The target is an HNHc nuclease: MEIAQGVIQEFNESGKAIIVADIPDFNRALLRKYKNVLIGFSDGRKISAKQMRKIYVLLKYIAEWIGDTEENTKALMKIQFNMQIQSVGKHIISFRDCDMTTAREFISLLINFMIENEIYSGEPLYLLNDDIEKYIYACLINKKCCVCGNHAQLHHVERVGMGRNRDSIYQVGMAVLPLCAVHHDECHKMSQYQFNKKYHLEPLKISDKDKNMFIKKYGLSKKNFEGGDA

The starting nanobody, numbered sequentially along its chain: EVQLVESGGGLVQPGGSLRLSCVGSGRIEPFIRAGWYRQAPGQEPEFLARIVGIDNTNYADSVKGRFTISRDLAKSTVYLQMDYLKPEDTAVYYCNARLFRRGEEAWGQGTQVTVSS

In silico complex, binder last:
């Protein structure tokens, strides 16, 4: 797939735009009569200094773990990111030209890599994320405490079943956090609001699409995802 | 689940060269690190070479100077160039890699290298 940078030259009132881009192989495009293109739109904002700091802090820990230089590790992670991205115009060549949304996605990739591989971070990962929903999900799927990275259990924000068996209650839409025993206990000693504020967290709502993950990793049952009328 | 596939083995005369390849099946992704091992019949497995990250290489003394590990990041492929082959290099050669996702390690099924007249 050939990729080019373009600019919106004008908008019209019907929600369409004229886009001008250089064609990397103009003669081939003419001979093959190219018609269809995929267009990726940037959010118009450049990577922030805060995002840049987060990236280099995360790359430092990853480089130490891999056993390679920070420069080589940066190159390796950019290659991995670019291989995963199918959206045109979202490939990272230089962080200086990277938009805020792409930088956020790259930070999420680095954090997920660190969680999956249990890579030590001197600074807590909940302080380094740039997308809290993706961060909590990465902790959930890896059974890691979103505060400290130790082995997690599932914490329900609202108590499940005032006197009911937790295995039979419909749980889709319930807010959860993955917490180790220590932070689970801490959470019960203060309000959920105070806990979330202290650690900069936003609990994630259980979705039907994640049914198999919750059953396999957290011991939920098929009944927890059936109906809402039961 | 990623499977590794070795290729490039075969029969070669003493003093000859072979280039082994190891590629991940399915999704293309960079190896975080990769290595080559060999095992002759009745012998313990022997470490030969490892590459960490892009170009950090390490070799067993028995093959240093004759074997070269390299990689192609774009193709998710690791190579072992073997020069000045000796009959003692006859073995099944295995690749091993640590993959990007979930810290998975994988092994290939092996490829036979035979060095004889």
């Amino acid at each position: 797939m050939e990729i080019a940078q373009g600019v919106i030259q004008e908008f019209n009132e019907s929600g369409k735009a004229i886009i001008v881009a250089d064609i990397p192989d103009f003669n081939r495009a003419l001979l093959r009569k190219y018609k269809n293109v995929l267009i990726g739109f940037s959010d118009g904002r450049k990577i922030s200094a805060k995002q840049m700091r987060k990236i280099y802090v995360l790359l430092k820990y990853i480089a130490e773990w891999i056993g390679d230089t920070e420069e080589n590790t940066k190159a390796l992670m950019k290659i991995q990111f670019n291989m995963q991205i199918q959206s045109v115009g979202k490939h990272i060549i230089s962080f200086r030209d990277c938009d805020m949304t792409t930088a956020r996605e790259f930070i999420s990739l680095l954090i997920n890599f660190m969680i999956e591989n249990e890579i030590y971070s001197g600074e807590p990962l909940y302080l380094l994320n740039d997308d809290i929903e993706k961060y909590i999900y990465a902790c959930l799927i890896n059974k890691k405490c979103c505060v400290c990275g130790n082995h997690a259990q599932l914490h329900h924000v609202e108590r499940v079943g005032m006197g009911r068996n937790r295995d039979s209650i419909y749980q889709v839409g319930m807010a959860v956090l993955p917490l180790c025993a220590v932070h689970h206990d801490e959470c019960h000693k203060m309000s959920q609001y105070q806990f979330n504020k202290k650690y900069h967290l936003e609990p994630l709502k259980i979705s039907d699409k994640d049914k198999n993950m919750f059953i396999k990793k957290y011991g939920l049952s098929k009944k927890n995802f059936e109906g809402g009328d039961a | 689940e990623v499977q590794l596939v070795e290729s490039g083995g075969g029969l070669v005369q003493p003093g000859g060269s072979l280039r082994l390849s190891c590629v991940g099946s399915g999704r293309i992704e960079p190896f975080i690190r990769a290595g080559w091992y060999r095992q002759a019949p009745g012998q313990e497995p022997e470490f030969l070479a490892r590459i960490v990250g892009i170009d950090n290489t390490n070799y067993a003394d028995s093959v240093k100077g004759r074997f070269t590990i390299s990689r192609d990041l774009a193709k998710s492929t690791v190579y072992l160039q073997m020069d000045y082959l000796k009959p003692e290099d006859t073995a099944v050669y295995y690749c091993n890699a640590r993959l990007f996702r979930r810290g998975e390690e994988a092994w290939g099924q092996g490829t036979q290298v035979t060095v004889s007249s």

All structures and binding outcomes here were computed, and none was measured.

## Round 1: positions 32 and 100

The substitutions were I to L at position 32 in CDR1 and F to Y at position 100 in CDR3. I32 lay against target W65, I66 and F113, and F100 against target M77, Q80 and F113.

Under this pair, predicted binding was worse, and the starting design remained the current lead. The variant could not be placed reliably, but this largely hydrophobic patch may be sensitive to altered branching or an added hydroxyl.

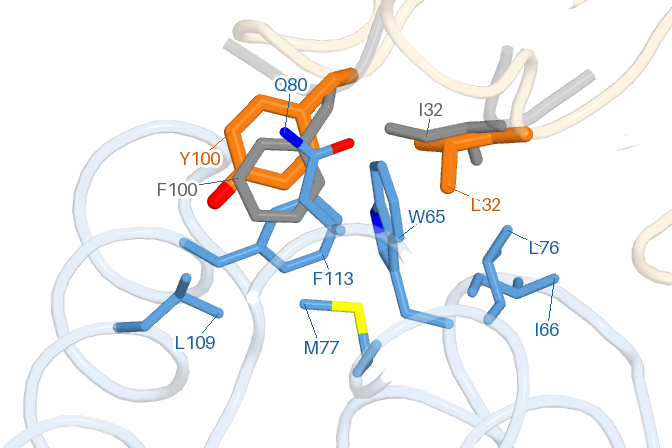
I to L at 32 and F to Y at 100, with old side chains gray, new ones orange, and target residues, including I66 and F113, blue. Throughout, dashed lines are the polar contacts of just the one model drawn; a bond that most other predictions lack is treated as absent in the text.

## Round 2: positions 29, 52 and 53

This round combined E to V at position 29, V to S at position 52 and G to N at position 53. E29 grazed target Q80 and M83. In CDR2, V52 rested on target I66, while G53 brushed I66 and D68.

Against the current lead, modelled binding was judged far worse. No dependable pose emerged. Serine may have weakened a hydrophobic contact, or asparagine crowded the loop.

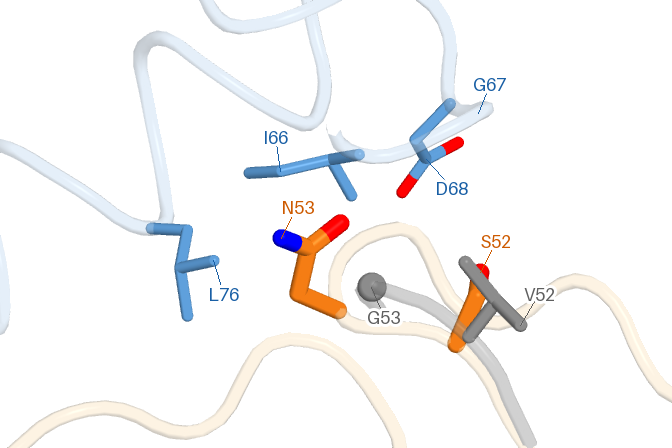
G to N at 53 and V to S at 52, overlaid on the earlier design's pose near target I66 and D68.

## Round 3: positions 31 and 102

F to Y at position 31 came with R to S at position 102. Both old residues made only light contact, F31 with target L76 and R102 with target E116 and N117.

Predicted affinity went down sharply. The variant's placement was uncertain, and those marginal contacts did not explain the loss.

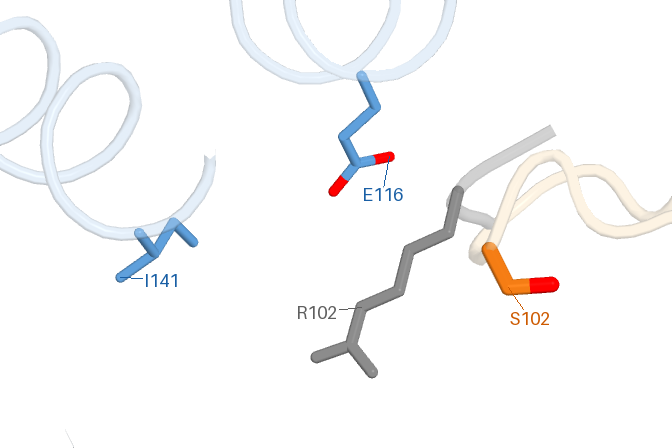
R to S at 102, with target E116 and I141.

## Round 4: positions 55, 98 and 101

The changes were D to F at position 55, R to P at position 98 and R to L at position 101. D55 hydrogen-bonded to target N72, close to the like-charged D68. R98 lay against target W65, and R101 had no consistent partner.

Modelled association was strongly disfavored relative to the current lead, with no trustworthy pose. Phenylalanine cannot replace aspartate's side-chain hydrogen bonding, and proline may have distorted CDR3.

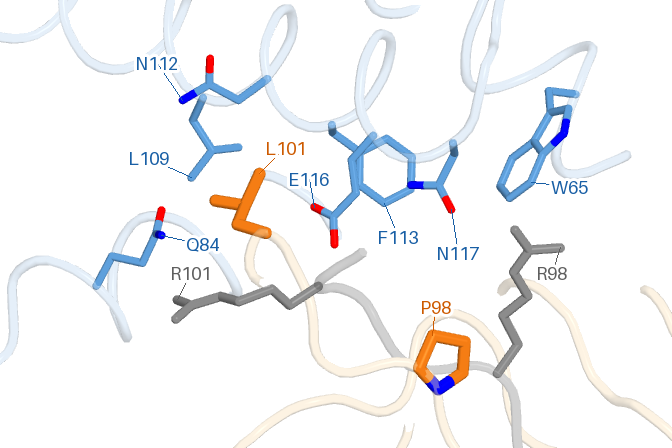
R to P at 98 and R to L at 101, with target W65, Q84 and N117.

## Round 5: positions 29 and 30

E to S at position 29 was paired with P to I at position 30. E29 skimmed target Q80 and M83, while P30 sat against target L76, Q80 and M83.

The pair appeared highly beneficial to predicted binding, and both entered the current lead. S29 stayed peripheral. I30 kept proline's packing partners and added a backbone hydrogen bond to target Q80. Unlike proline, isoleucine has a backbone NH to donate, a plausible source of the gain, although neither substitution was tested alone.

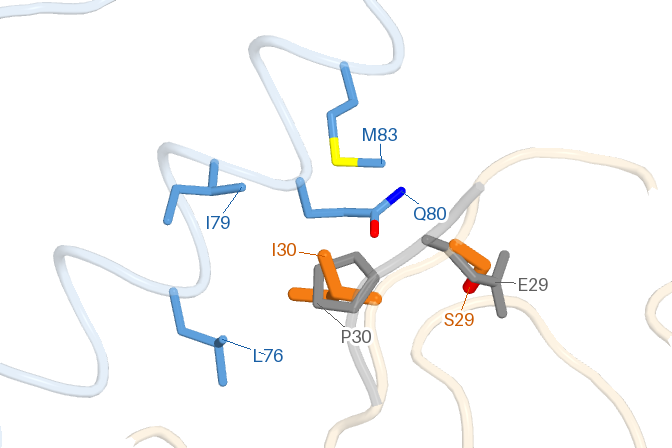
P to I at 30 and E to S at 29, beside target L76, Q80 and M83.

## Round 6: positions 30, 32 and 55

Next came I to G at position 30, I to V at position 32 and D to N at position 55. I30 engaged target L76, Q80 and M83, I32 met target I66 and F113, and D55 hydrogen-bonded to target N72.

When these were introduced, the computed complex was much weaker and its geometry unresolved. Shrinking two hydrophobic side chains probably outweighed any relief of charge repulsion near target D68.

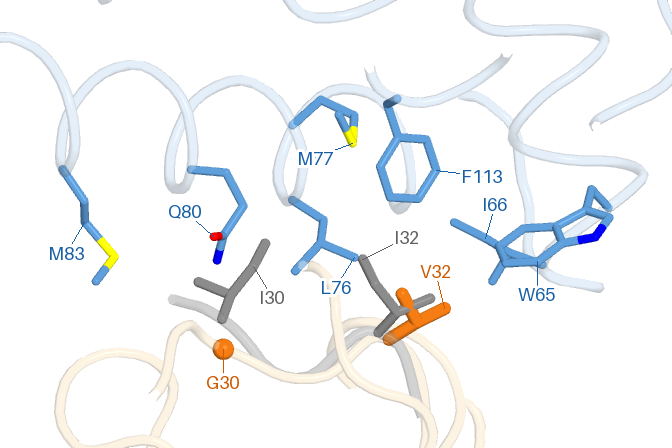
I to G at 30 and I to V at 32, with target I66, L76, M83 and F113.

## Round 7: positions 52 and 98

V to S at position 52 accompanied R to K at position 98. In the current lead, V52 contacted target I66 and G67, while R98 rested on target W65 and hydrogen-bonded to N117.

Under these substitutions, predicted binding was far worse, and no reliable pose was found. Lysine keeps the charge but lacks arginine's flat guanidinium group, which suits both aromatic packing and hydrogen bonding. Losing valine may also have mattered.

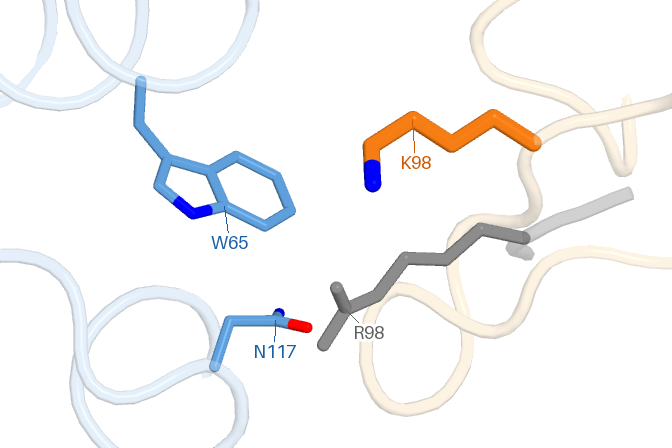
R to K at 98, beside target W65 and N117.

## Round 8: positions 28, 101 and 102

This variant carried I to N at position 28 and R to S at positions 101 and 102. I28 leaned on target M83, R101 grazed target Q84, and R102 lay near the like-charged target K217.

Its modelled binding was judged better, and it became the current lead. N28 retained the M83 contact and gained a backbone hydrogen bond to target Q80. S101 had no stable contact, and S102 brushed target N117. The new bond or reduced repulsion could explain the gain. Since S102 was accommodated here, Y31 became the likelier cause of the loss in round 3, though the backgrounds differed.

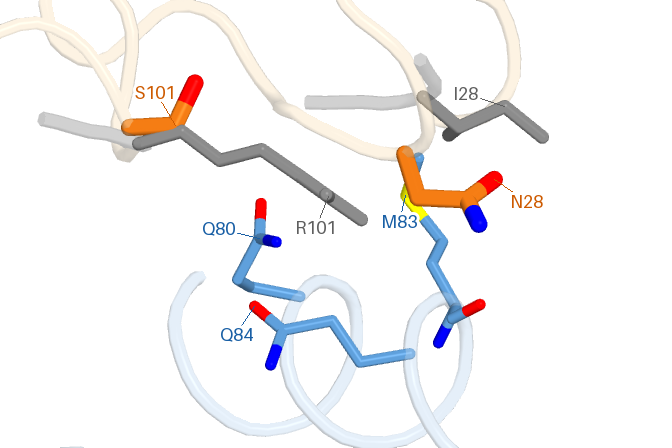
I to N at 28 and R to S at 101, with target Q80, M83 and Q84.

## Round 9: positions 52 and 99

V to S at position 52 was combined with L to A at position 99. V52 sat against target I66 and G67, whereas L99 had no regular target partner.

Predicted affinity went down. S52 still met I66 but no longer G67, and A99 made no lasting contact. All three variants with S52 had lost ground, suggesting a preference for valine's nonpolar bulk, though each carried other changes.

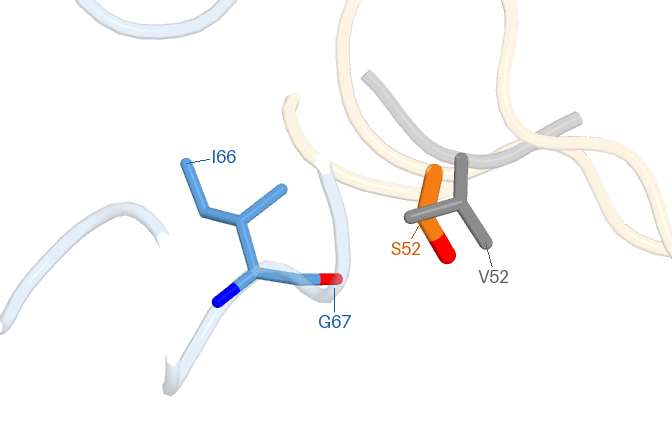
V to S at 52, beside target I66 and G67.

## Round 10: positions 30, 56 and 98

The substitutions were I to V at position 30, N to D at position 56 and R to I at position 98. I30 contacted target L76, Q80 and M83, N56 hydrogen-bonded to the backbone of target G67, and R98 bridged target W65 and N117.

Computed association was heavily disfavored relative to the current lead, and the pose was uncertain. Isoleucine cannot reproduce arginine's hydrogen bonding, and aspartate may have added unwelcome negative charge near target D68.

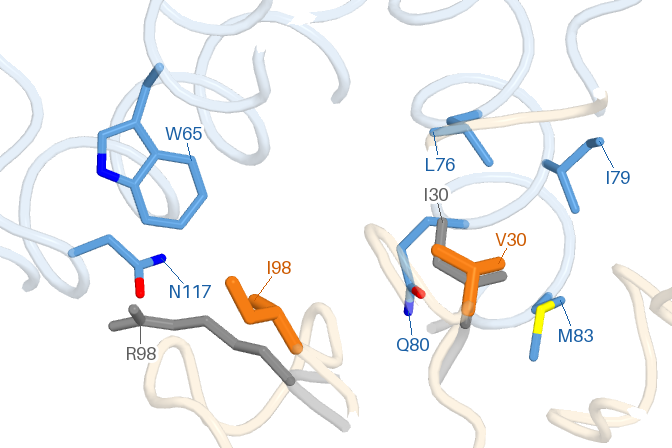
I to V at 30 and R to I at 98, with target W65, L76, Q80 and N117.

## Round 11: positions 28, 29 and 30

CDR1 received N to S at position 28, S to E at position 29 and I to V at position 30. N28 and I30 both met target M83 and made backbone hydrogen bonds to Q80, while S29 only skimmed those residues.

The set appeared inconsequential for predicted binding, so the current lead stayed. S28 kept M83 but lost its hydrogen bond, and E29 remained peripheral. V30 kept its bond and its packing against target L76 and Q80, exchanging M83 for I79. This tolerance pointed toward position 30 as the source of round 5's gain, and away from valine as the cause of round 10's loss.

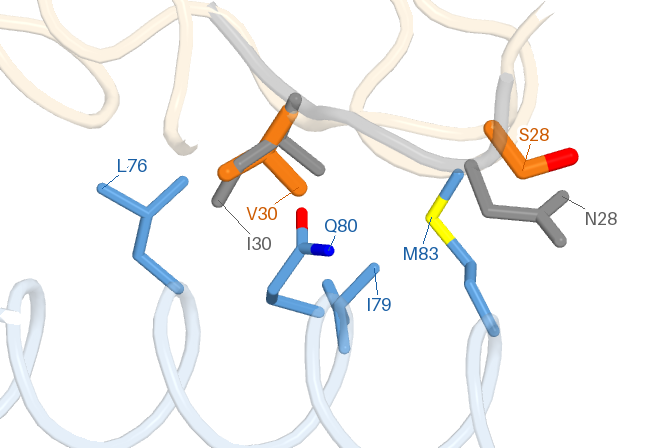
N to S at 28 and I to V at 30, near target I79, Q80 and M83.

## Round 12: positions 53, 54 and 103

This round introduced G to Y at position 53, I to H at position 54 and G to L at position 103. G53 lightly touched target I66, D68 and L76, and G103 target N117. I54 lay against target N72 and L76, with a backbone hydrogen bond to D68.

With these in place, the modelled complex was much weaker and had no settled pose. Bulky replacements for glycine may have clashed or strained the loops, and histidine may have packed less well than isoleucine.

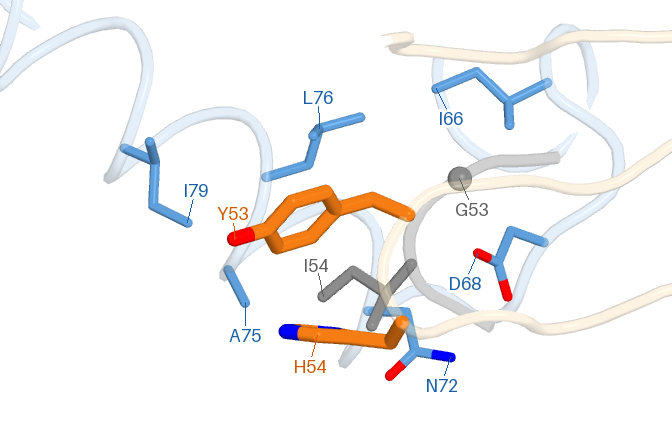
G to Y at 53 and I to H at 54, near target D68, N72 and L76.

## Round 13: positions 29, 32 and 100

S to F at position 29 joined I to V at position 32 and F to I at position 100. S29 grazed target Q80 and M83, I32 contacted target I66 and F113, and F100 nestled among target M77, Q80, L109 and F113.

Under this combination, predicted binding was far worse. The new contacts could not be assigned, but smaller side chains at 32 and 100 plausibly left gaps around target F113.

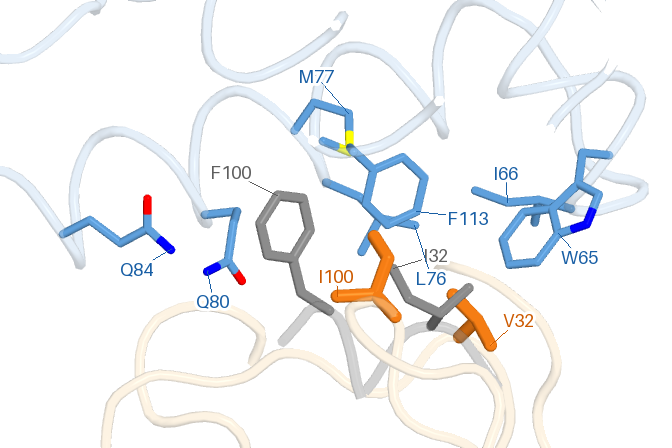
I to V at 32 and F to I at 100, with target I66, M77 and F113.

## Round 14: positions 29 and 98

S to P at position 29 came with R to Y at position 98. S29 brushed target Q80 and M83, and R98 spanned target W65 and N117.

Against the current lead, computed binding was judged far worse. P29 made no consistent contact, while Y98 lay against W65 and N117 and still hydrogen-bonded to the latter. The contacts therefore explained little. Lost positive charge or a proline-constrained CDR1 may have been responsible.

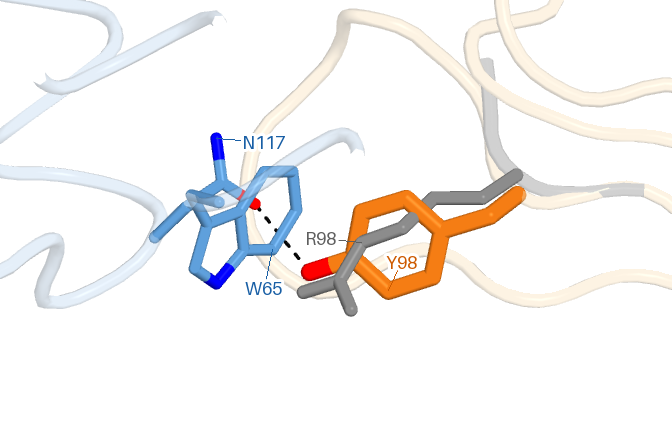
R to Y at 98, beside target W65 and N117.

## Round 15: positions 29, 32 and 55

The changes were S to N at position 29, I to Y at position 32 and D to H at position 55. S29 skimmed target Q80 and M83, I32 rested on target I66 and F113, and D55 hydrogen-bonded to target N72.

Predicted affinity fell steeply. N29 had no stable partner, and H55 merely grazed N72. Y32 kept isoleucine's partners and reached target W65, but binder R98 lost W65 and N117, and binder V52 lost G67. The larger ring may have displaced its neighbors.

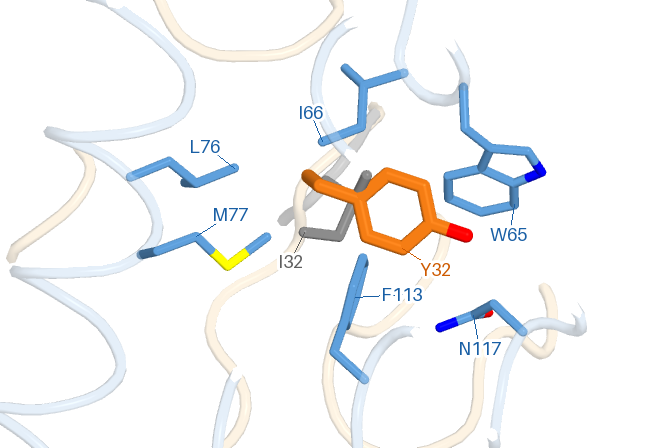
I to Y at 32, with target W65, I66, F113 and N117.

## What the predictions favor

The best design came from round 8 and was predicted to bind far better than the start. It carried the new residues N28, S29, I30, S101 and S102.

Its sequence was: EVQLVESGGGLVQPGGSLRLSCVGSGRNSIFIRAGWYRQAPGQEPEFLARIVGIDNTNYADSVKGRFTISRDLAKSTVYLQMDYLKPEDTAVYYCNARLFSSGEEAWGQGTQVTVSS

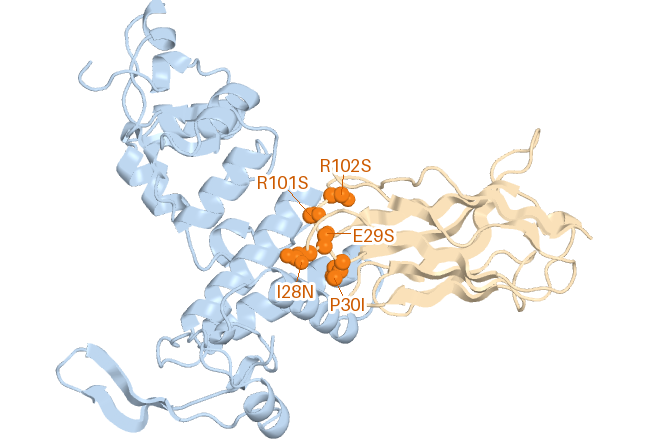
The final complex, with the target pale blue, the binder pale orange and side chains that differ from the start as orange spheres.

This interface was modelled with moderate confidence, and substitutions always came in groups, so individual preferences remain inferences.

Along the target helix bearing L76, Q80 and M83, the predictions favored isoleucine or valine at binder position 30, with a backbone hydrogen bond to Q80. Binder N28 added another such bond but seemed replaceable, and framework L73 met target I79. The hydrophobic surface around target I66, M77 and F113 was best served by aliphatic I32 and aromatic F100, with binder R98 linking target W65 and N117. In CDR2, nonpolar V52 and I54 supplied packing, while polar D55 and N56 hydrogen-bonded to target N72 and G67.

The predictions disfavored variants that resized binder positions 32 or 100, replaced R98 or D55, put serine at 52, or added bulk at G53. They also suggested avoiding proline or glycine at binder position 30 and, more tentatively, positive charge near target K217.